# Shaping a minibinder against a DUF2383 domain

The starting design is a 66-residue minibinder with three helices, and its target is a DUF2383 domain-containing protein from Bacteroidota.

Target sequence: MNNSSLAIKEIHNLILANYERMVAFEQAAFNAGTDSLTLYFEEKAAESERNIAELNDILGSVTAERFDIEKAAGKNMLGTSHLFTGQKNINTLLKHIQFLEKTVIAWYKTGMKNLKGLSLSITQLLSRHYTGLQASHIYVQNC

Starting binder sequence: SFEEQQIAKARRILASARSGDLEEIDRAVRVAKMILRQSKFEGYPKLAEAAALVLAEVEEIRRRRQ

In silico complex, binder last:
């Protein structure tokens, strides 16, 4: 796989990972029992939406092809969209979100490793997202 | 009902966008999109219809403010 194809693959994966995180937090916000929890989960979803926007911007620097996130999300290997459908129990949602966040953070770590030395701007962006996601990572015992 | 409560939330989001600054309008767009996406996942067709109308209106408000 050439350097452009590897970067495209890694960026696509991270866009999908953020999309799944965004949707999971949106579901948590939709089913939250208080306004303060709703706002908190909406802010987490907004973080992933901003990450997607930044990843799309840098994706445009390496390819002219558009990435259809909703079409690709129907085939997402994280599998969270099907597991979360219809789930209204907030504690169950938060446990799934915690697992998803660990997976998203791990995918960022893999992306930075695989793209090391290929693009400083891409790996710097990934590092900024990684740091933010680690700081934002929700733990069940804090809810 | 929960669906009726979410429809009311969507309408309050529209009201906040009509009286708000650009930051409030941007948030209204985000929340309307969230409600619409979740209504489709959860199978709330009345909510999906209401959220789609709200989203169209808040996006128009944002466009006029540009």
């Amino acid at each position: 796989m050439n350097n452009s194809s590897l970067a495209i693959k890694e960026i696509h994966n991270l866009i999908l990972a953020n999309y799944e995180r965004m949707v999971a937090f949106e579901q948590a916000a939709f089913n939250a029992g208080t306004d303060s929890l709703t706002l908190y989960f909406e802010e987490k979803a907004a973080e992933s939406e901003r990450n997607i926007a930044e990843l799309n911007d840098i994706l445009g620097s390496v390819t002219a092809e558009r990435f259809d996130i909703e079409k690709a999300a129907g085939k997402n290997m994280l599998g969270t969209s099907h597991l979360f459908t219809g789930q209204k129990n907030i504690n169950t949602l938060l446990k799934h979100i915690q697992f998803l966040e660990k997976t998203v953070i791990a995918w960022y770590k893999t992306g930075m490793k695989n793209l090391k030395g290929l693009s400083l701007s891409i790996t710097q962006l990934l590092s900024r997202h990684y740091t933010g996601l680690q700081a934002s990572h929700i733990y069940v015992q804090n809810c | 009902s929960f669906e009726e409560q979410q429809i009311a939330k969507a309408r309050r989001i529209l009201a906040s966008a009509r009286s708000g600054d650009l930051e409030e309008i941007d948030r209204a767009v985000r929340v309307a999109k969230m409600i619409l996406r979740q209504s489709k996942f959860e199978g709330y067709p009345k909510l999906a219809e209401a959220a789609a109308l709200v989203l169209a209106e808040v996006e128009e408000i944002r466009r006029r403010r540009q």

All structures here are computed, and the effect of each replacement is inferred from the modelled interface rather than measured.

Binder residues F2, Q6, Q38, E42, Y44 and L47 gather around target F30. From the binder's second helix, M34 lies against target E26 and E42, and F41 against target V23. Salt bridges join binder K9 to target E42, binder R37 to target E26, and binder E42 to target K88. This design is the first lead.

## 1. Position 37

The first variant replaces R with N at binder position 37, where the arginine forms a salt bridge with target E26. It ranks worse than the starting design. No reliable binding arrangement emerges, plausibly because the short, neutral asparagine supplies neither the reach nor the charge to pair with the glutamate.

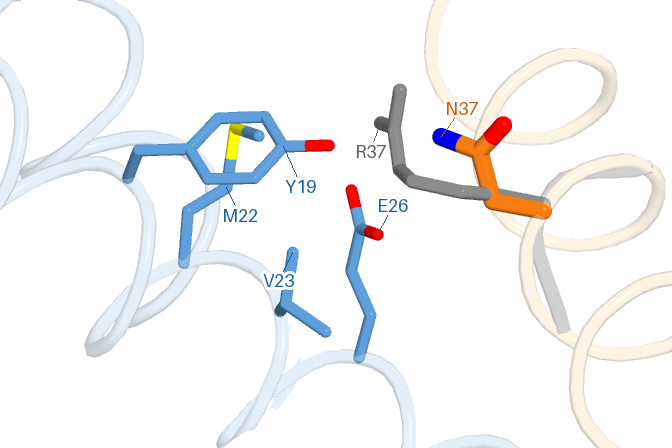
R to N at position 37, laid onto the earlier design's pose near target Y19, M22, V23 and E26, with the old side chain gray, the new one orange and target residues blue. These views use one predicted model apiece and draw its polar contacts as dashes; only those that persist from model to model count as bonds in the text.

## 2. Position 30

Binder R30, on the second helix, only grazes target A46 and E49. Replacing R with Y is predicted to be deleterious, and the binder's placement becomes uncertain. Such faint contacts explain little, though losing a positive charge beside an acidic surface may matter.

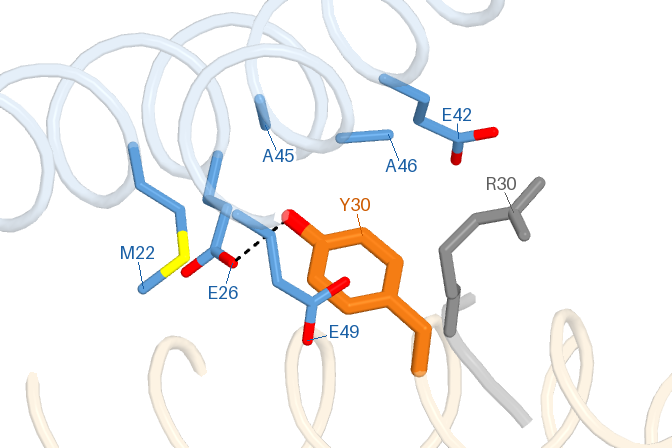
R to Y at position 30, with target M22, E26, E42, A45, A46 and E49.

## 3. Position 6

Q becomes A at position 6 in the first helix, removing a side chain that rests on target F30. The replacement is predicted to be neutral, so the lead stays. The binder shifts: A6 and F2 meet target F84, while binder K9 trades its salt bridge for packing on target F30. Gains and losses may roughly cancel.

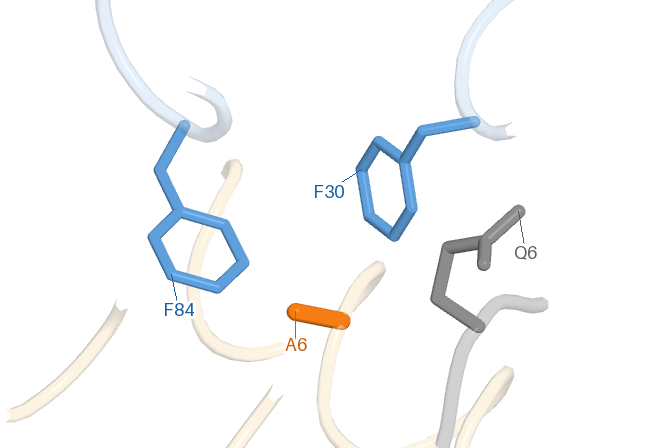
Q to A at position 6, with target F30 and F84.

## 4. Position 34

Binder M34 lies against target E26 and E42, and this variant changes M to R. Predicted affinity falls, and the model finds no convincing pose. Although both neighbors are acidic, the site may favor nonpolar packing against their carbon stems over a bulky charged group.

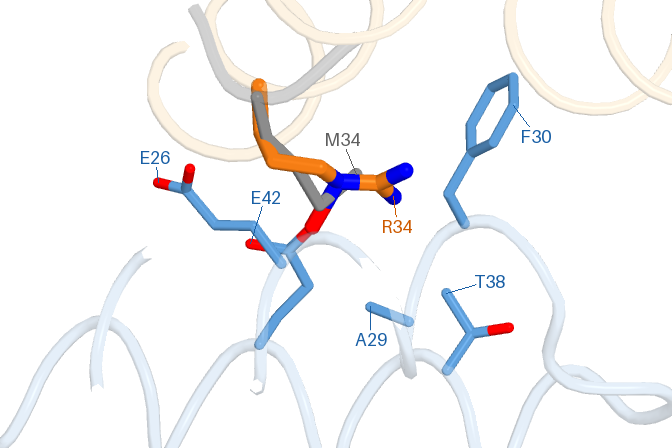
M to R at position 34, with target E26, A29, F30, T38 and E42.

## 5. Position 9

Next is K to A at position 9, whose lysine reaches from the first helix to a salt bridge with target E42. This is expected to hurt. The complex has no dependable pose, suggesting that the long, charged side chain helps hold this helix against the target.

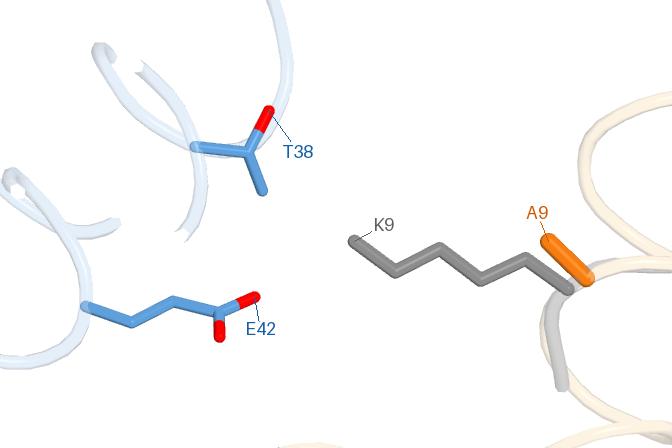
K to A at position 9, laid onto the earlier design's pose near target T38 and E42.

## 6. Position 53

L becomes E at position 53, a site on the binder's third helix with no lasting target contact. The replacement is predicted to be beneficial, and the variant becomes the current lead. The glutamate also makes no consistent contact, so the interface does not explain the gain.

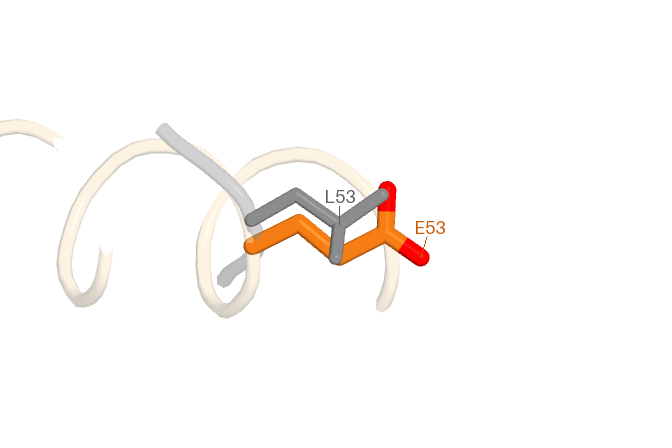
L to E at position 53, with no target residue close enough to draw.

## 7. Position 38

In the current lead, binder Q38 sits against target E26, Q27 and F30. With Q replaced by R, the design ranks worse. The arginine still packs against target E26 and F30, forms a salt bridge with E26 and hydrogen-bonds to Q27. These attractive contacts do not explain the decline, although the broad guanidinium group may be awkward to accommodate.

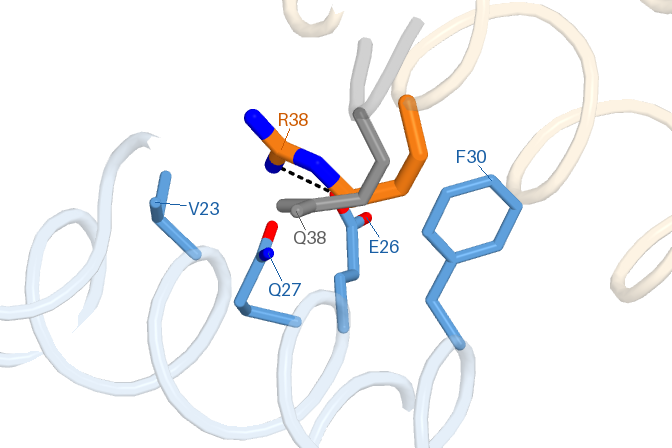
Q to R at position 38, with target V23, E26, Q27 and F30.

## 8. Position 34

This variant changes M to I at position 34, where the methionine packs against target E26 and E42. Predicted affinity rises sharply, making this the current lead, with E53 retained. Isoleucine touches the same glutamates, and binder F2 gains contact with target K88. A compact, branched side chain probably fills the site with less conformational freedom to lose than methionine.

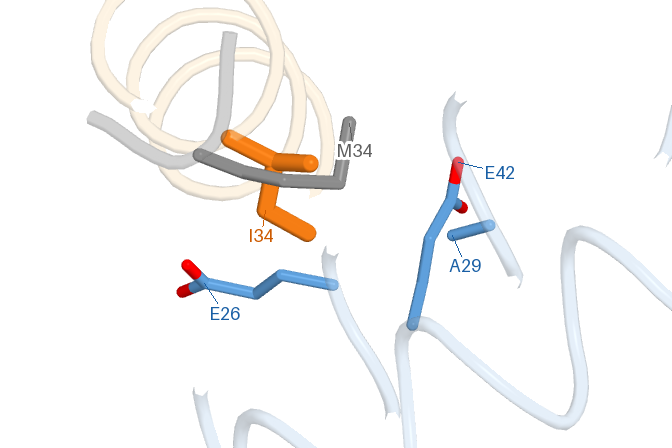
M to I at position 34, with target E26, A29 and E42.

## 9. Positions 2, 38 and 41

Three replacements come together: F to W at position 2, Q to K at 38, and F to N at 41. In the current lead, F2 touches target F30 and K88, Q38 touches target E26, Q27 and F30, and F41 touches target S81 and H82. The combination is predicted to be advantageous, and all three carry forward.

W2 keeps the contact with target F30, K38 retains the glutamine's packing and adds a hydrogen bond to target Q27, and N41 makes no stable contact. Binder K9 now hydrogen-bonds to the backbone of target A29, F30 and A32, while binder Q6 and E42 lose contacts. This variant alone cannot assign the credit.

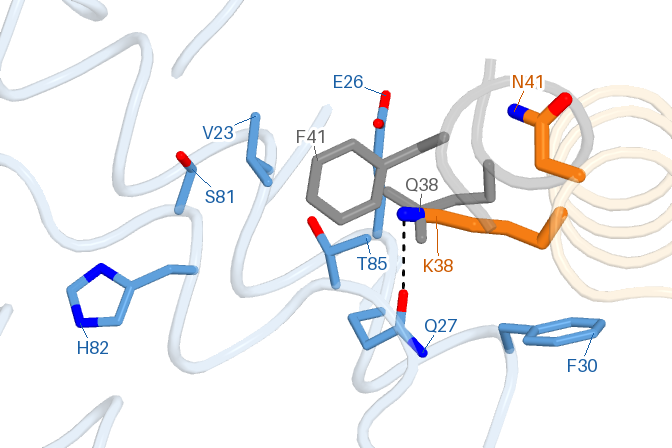
Q to K at position 38 and F to N at 41, with target V23, E26, Q27, F30, S81, H82 and T85.

## 10. Position 2

Binder W2, which leans on target F30, is changed back from W to F. The replacement is predicted to be tolerated, with essentially no change, and the lead keeps W2. Phenylalanine packs against target F30 and N31. Either aromatic ring seems adequate, so tryptophan is unlikely to account for the preceding gain.

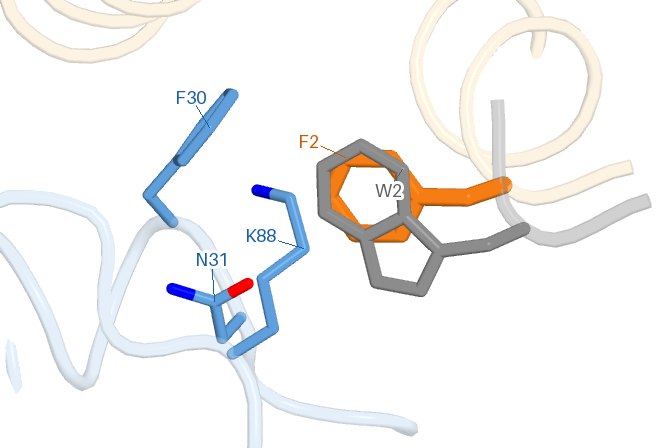
W to F at position 2, with target F30, N31 and K88.

## 11. Positions 27, 30 and 38

The replacements are R to N at position 27, R to K at 30, and K to N at 38. Binder R27 only brushes target E42, R30 now forms salt bridges with target E42 and E43, and K38 lies along target E26, Q27 and F30. The variant ranks far worse.

N27 and K30 settle against target L39, N38 keeps only target F30, and binder K9 loses hydrogen bonds. The lost polar contacts probably contribute, but no single replacement can be blamed.

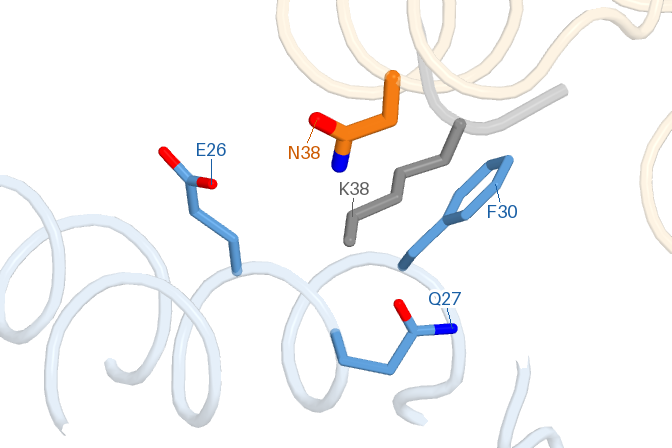
K to N at position 38, with target E26, Q27 and F30.

## 12. Position 30

Here R becomes K at position 30 alone, testing the arginine that pairs with target E42 and E43. The change is predicted to be damaging. Lysine still packs against target E42 but forms neither salt bridge, although binder R27 picks up one with E42. Arginine's forked tip may span neighboring carboxylates in a way that neither lysine nor tyrosine can.

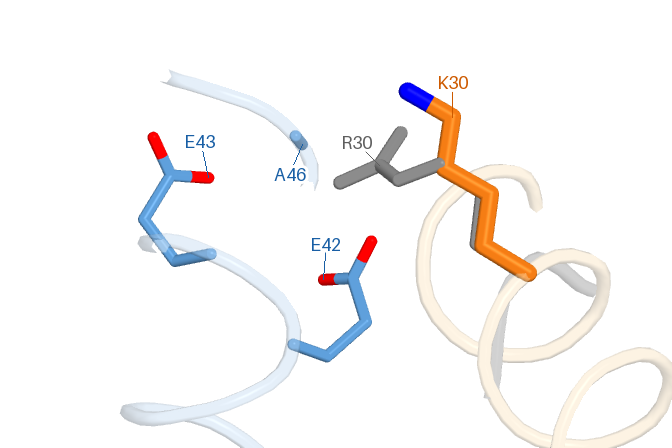
R to K at position 30, with target E42, E43 and A46.

## 13. Position 38

K reverts to Q at position 38, where the lysine packs against target E26, Q27 and F30 and hydrogen-bonds to Q27. Predicted affinity falls steeply. Glutamine retains only target F30, and binder R30 loses its salt bridge with target E43.

This supports a role for K38 in the gain of variant 9. Since arginine fared worse than glutamine in an earlier background, lysine's slender shape probably matters as well as its charge.

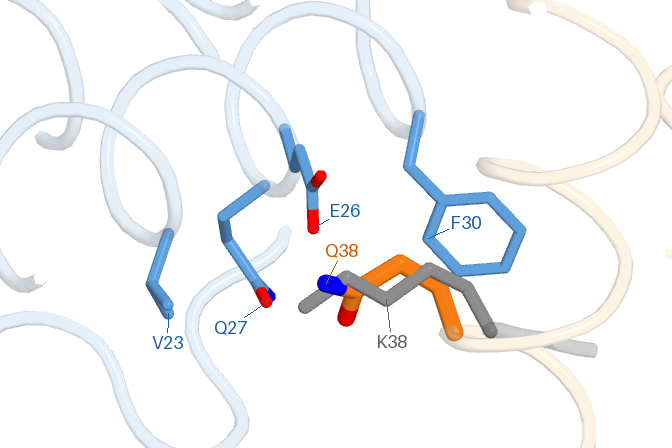
K to Q at position 38, with target V23, E26, Q27 and F30.

## 14. Position 6

Binder Q6 is now in only marginal contact with target F30 and A32. Replacing Q with L is predicted to be strongly deleterious, leaving the binder without a trustworthy pose. The slight contacts do not account for this. Alanine was tolerated in the starting design, so leucine's branched bulk may be the difficulty.

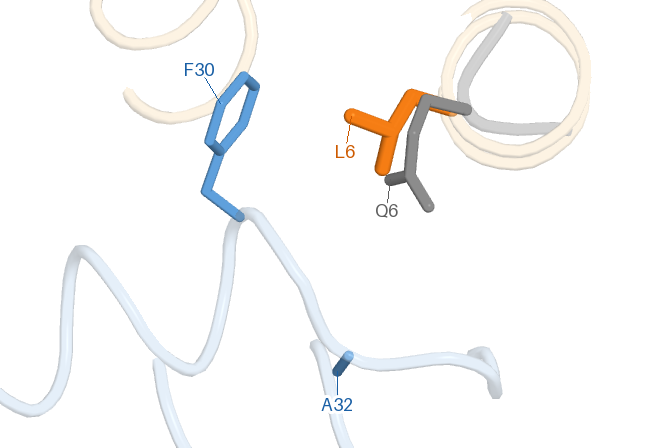
Q to L at position 6, laid onto the earlier design's pose near target F30 and A32.

## 15. Positions 2, 25 and 34

This variant combines W to H at position 2, I to V at 25, and I to M at 34. W2 rests on target F30, I25 has no regular target contact, and I34 sits against target E26 and E42. Together they are expected to hurt considerably.

H2 only skims target F30 and N31, V25 stays out of contact, and M34 moves to target A29 and F30. Binder K9 loses backbone hydrogen bonds. The result agrees with the earlier preference for isoleucine, though the other replacements may contribute.

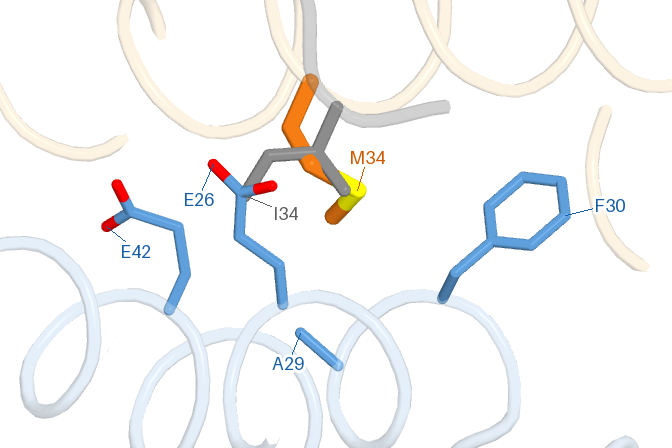
I to M at position 34, with target E26, A29, F30 and E42.

## 16. Position 12

R becomes Q at position 12, where the binder's first helix makes a salt bridge to target D35. The variant ranks much worse than the current lead and has no well-defined pose. Glutamine can hydrogen-bond but is shorter and uncharged, so this ion pair likely serves as an anchor.

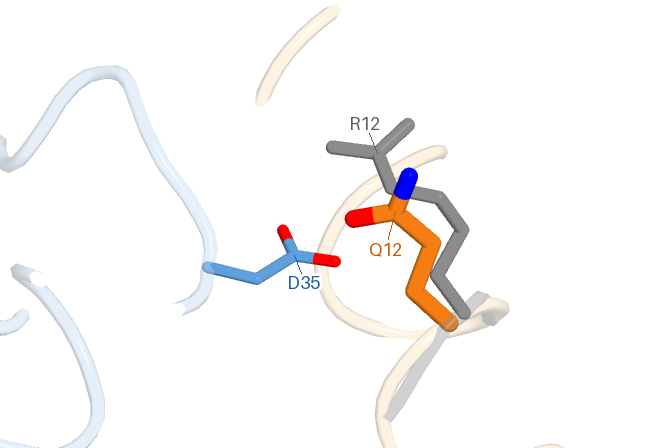
R to Q at position 12, laid onto the earlier design's pose near target D35.

## 17. Positions 27, 38 and 42

The replacements are R to Y at position 27, K to L at 38, and E to R at 42. Binder R27 lightly touches target E42, and K38 contacts target E26, Q27 and F30. Binder E42 packs against target F30 and hydrogen-bonds to target Q27 and the G86 backbone. The set is predicted to be severely damaging.

No credible pose remains. Removing the lysine's amine and reversing the charge at position 42 could both disrupt bonding around target Q27, but their effects cannot be separated.

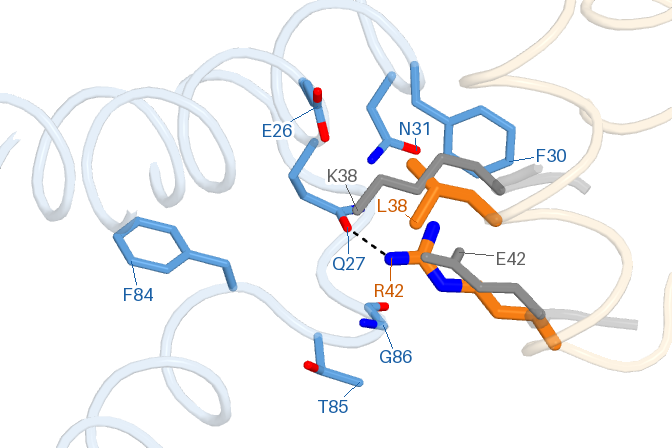
E to R at position 42 and K to L at 38, with target E26, Q27, F30, N31, F84, T85 and G86.

## 18. Position 34

I becomes A at position 34, trimming the side chain that lies against target E26 and E42. Predicted affinity drops markedly. Alanine touches only target E26, and the binder shifts, losing the packing of W2 on target F30 and backbone hydrogen bonds from K9. A methyl group appears too small to keep the helix seated.

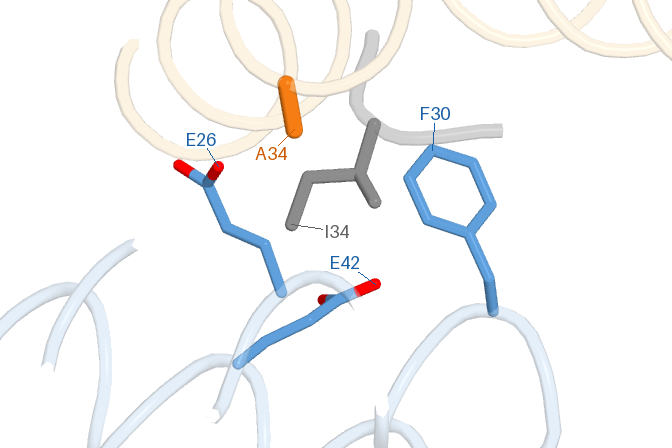
I to A at position 34, with target E26, F30 and E42.

## The final design

The best design is variant 9, which differs from the start by F to W at position 2, M to I at 34, Q to K at 38, F to N at 41 and L to E at 53. It ranks far better than the starting design, and its interface is predicted with confidence.

Final binder sequence: SWEEQQIAKARRILASARSGDLEEIDRAVRVAKIILRKSKNEGYPKLAEAAAEVLAEVEEIRRRRQ

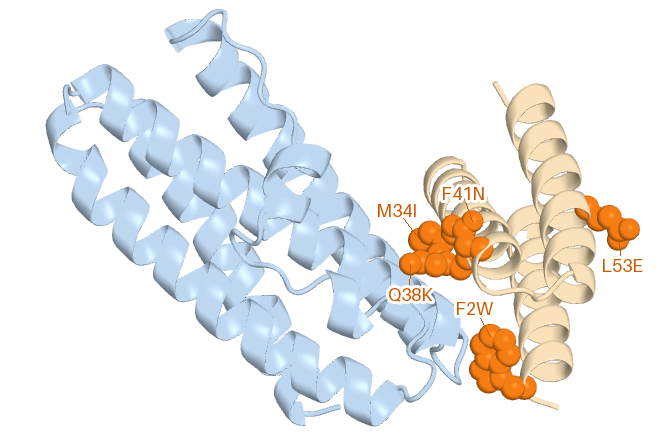
The whole final complex, with the target pale blue, the binder pale orange and the side chains that differ from the start as orange spheres.

## What this target wants from a binder

The predictions favor a binder that surrounds target F30, here using W2, I35, K38, S39, E42 and L47. Tryptophan and phenylalanine serve about equally at binder position 2. The clearest preferences lie on the second helix: a branched, nonpolar isoleucine at 34 against target E26 and E42, and a slender lysine at 38 reaching target Q27.

Around this core, the predictions favor long, basic side chains. Binder R12 pairs with target D35, R30 with target E42 and E43, and R37 with target E26, while K9 hydrogen-bonds to target T38 and the backbone of A29, F30 and A32. Binder E42 and Y44 add hydrogen bonds to the target's G86 backbone and K88, respectively, though neither was tested alone.

The computed results argue against short, neutral replacements at binder positions 9, 12 and 37, lysine or tyrosine at 30, and leucine at 6. They also disfavor alanine, methionine or arginine at 34, and glutamine or arginine at 38. Even on this acidic surface, added positive charge appears to help only where the side chain's shape also fits.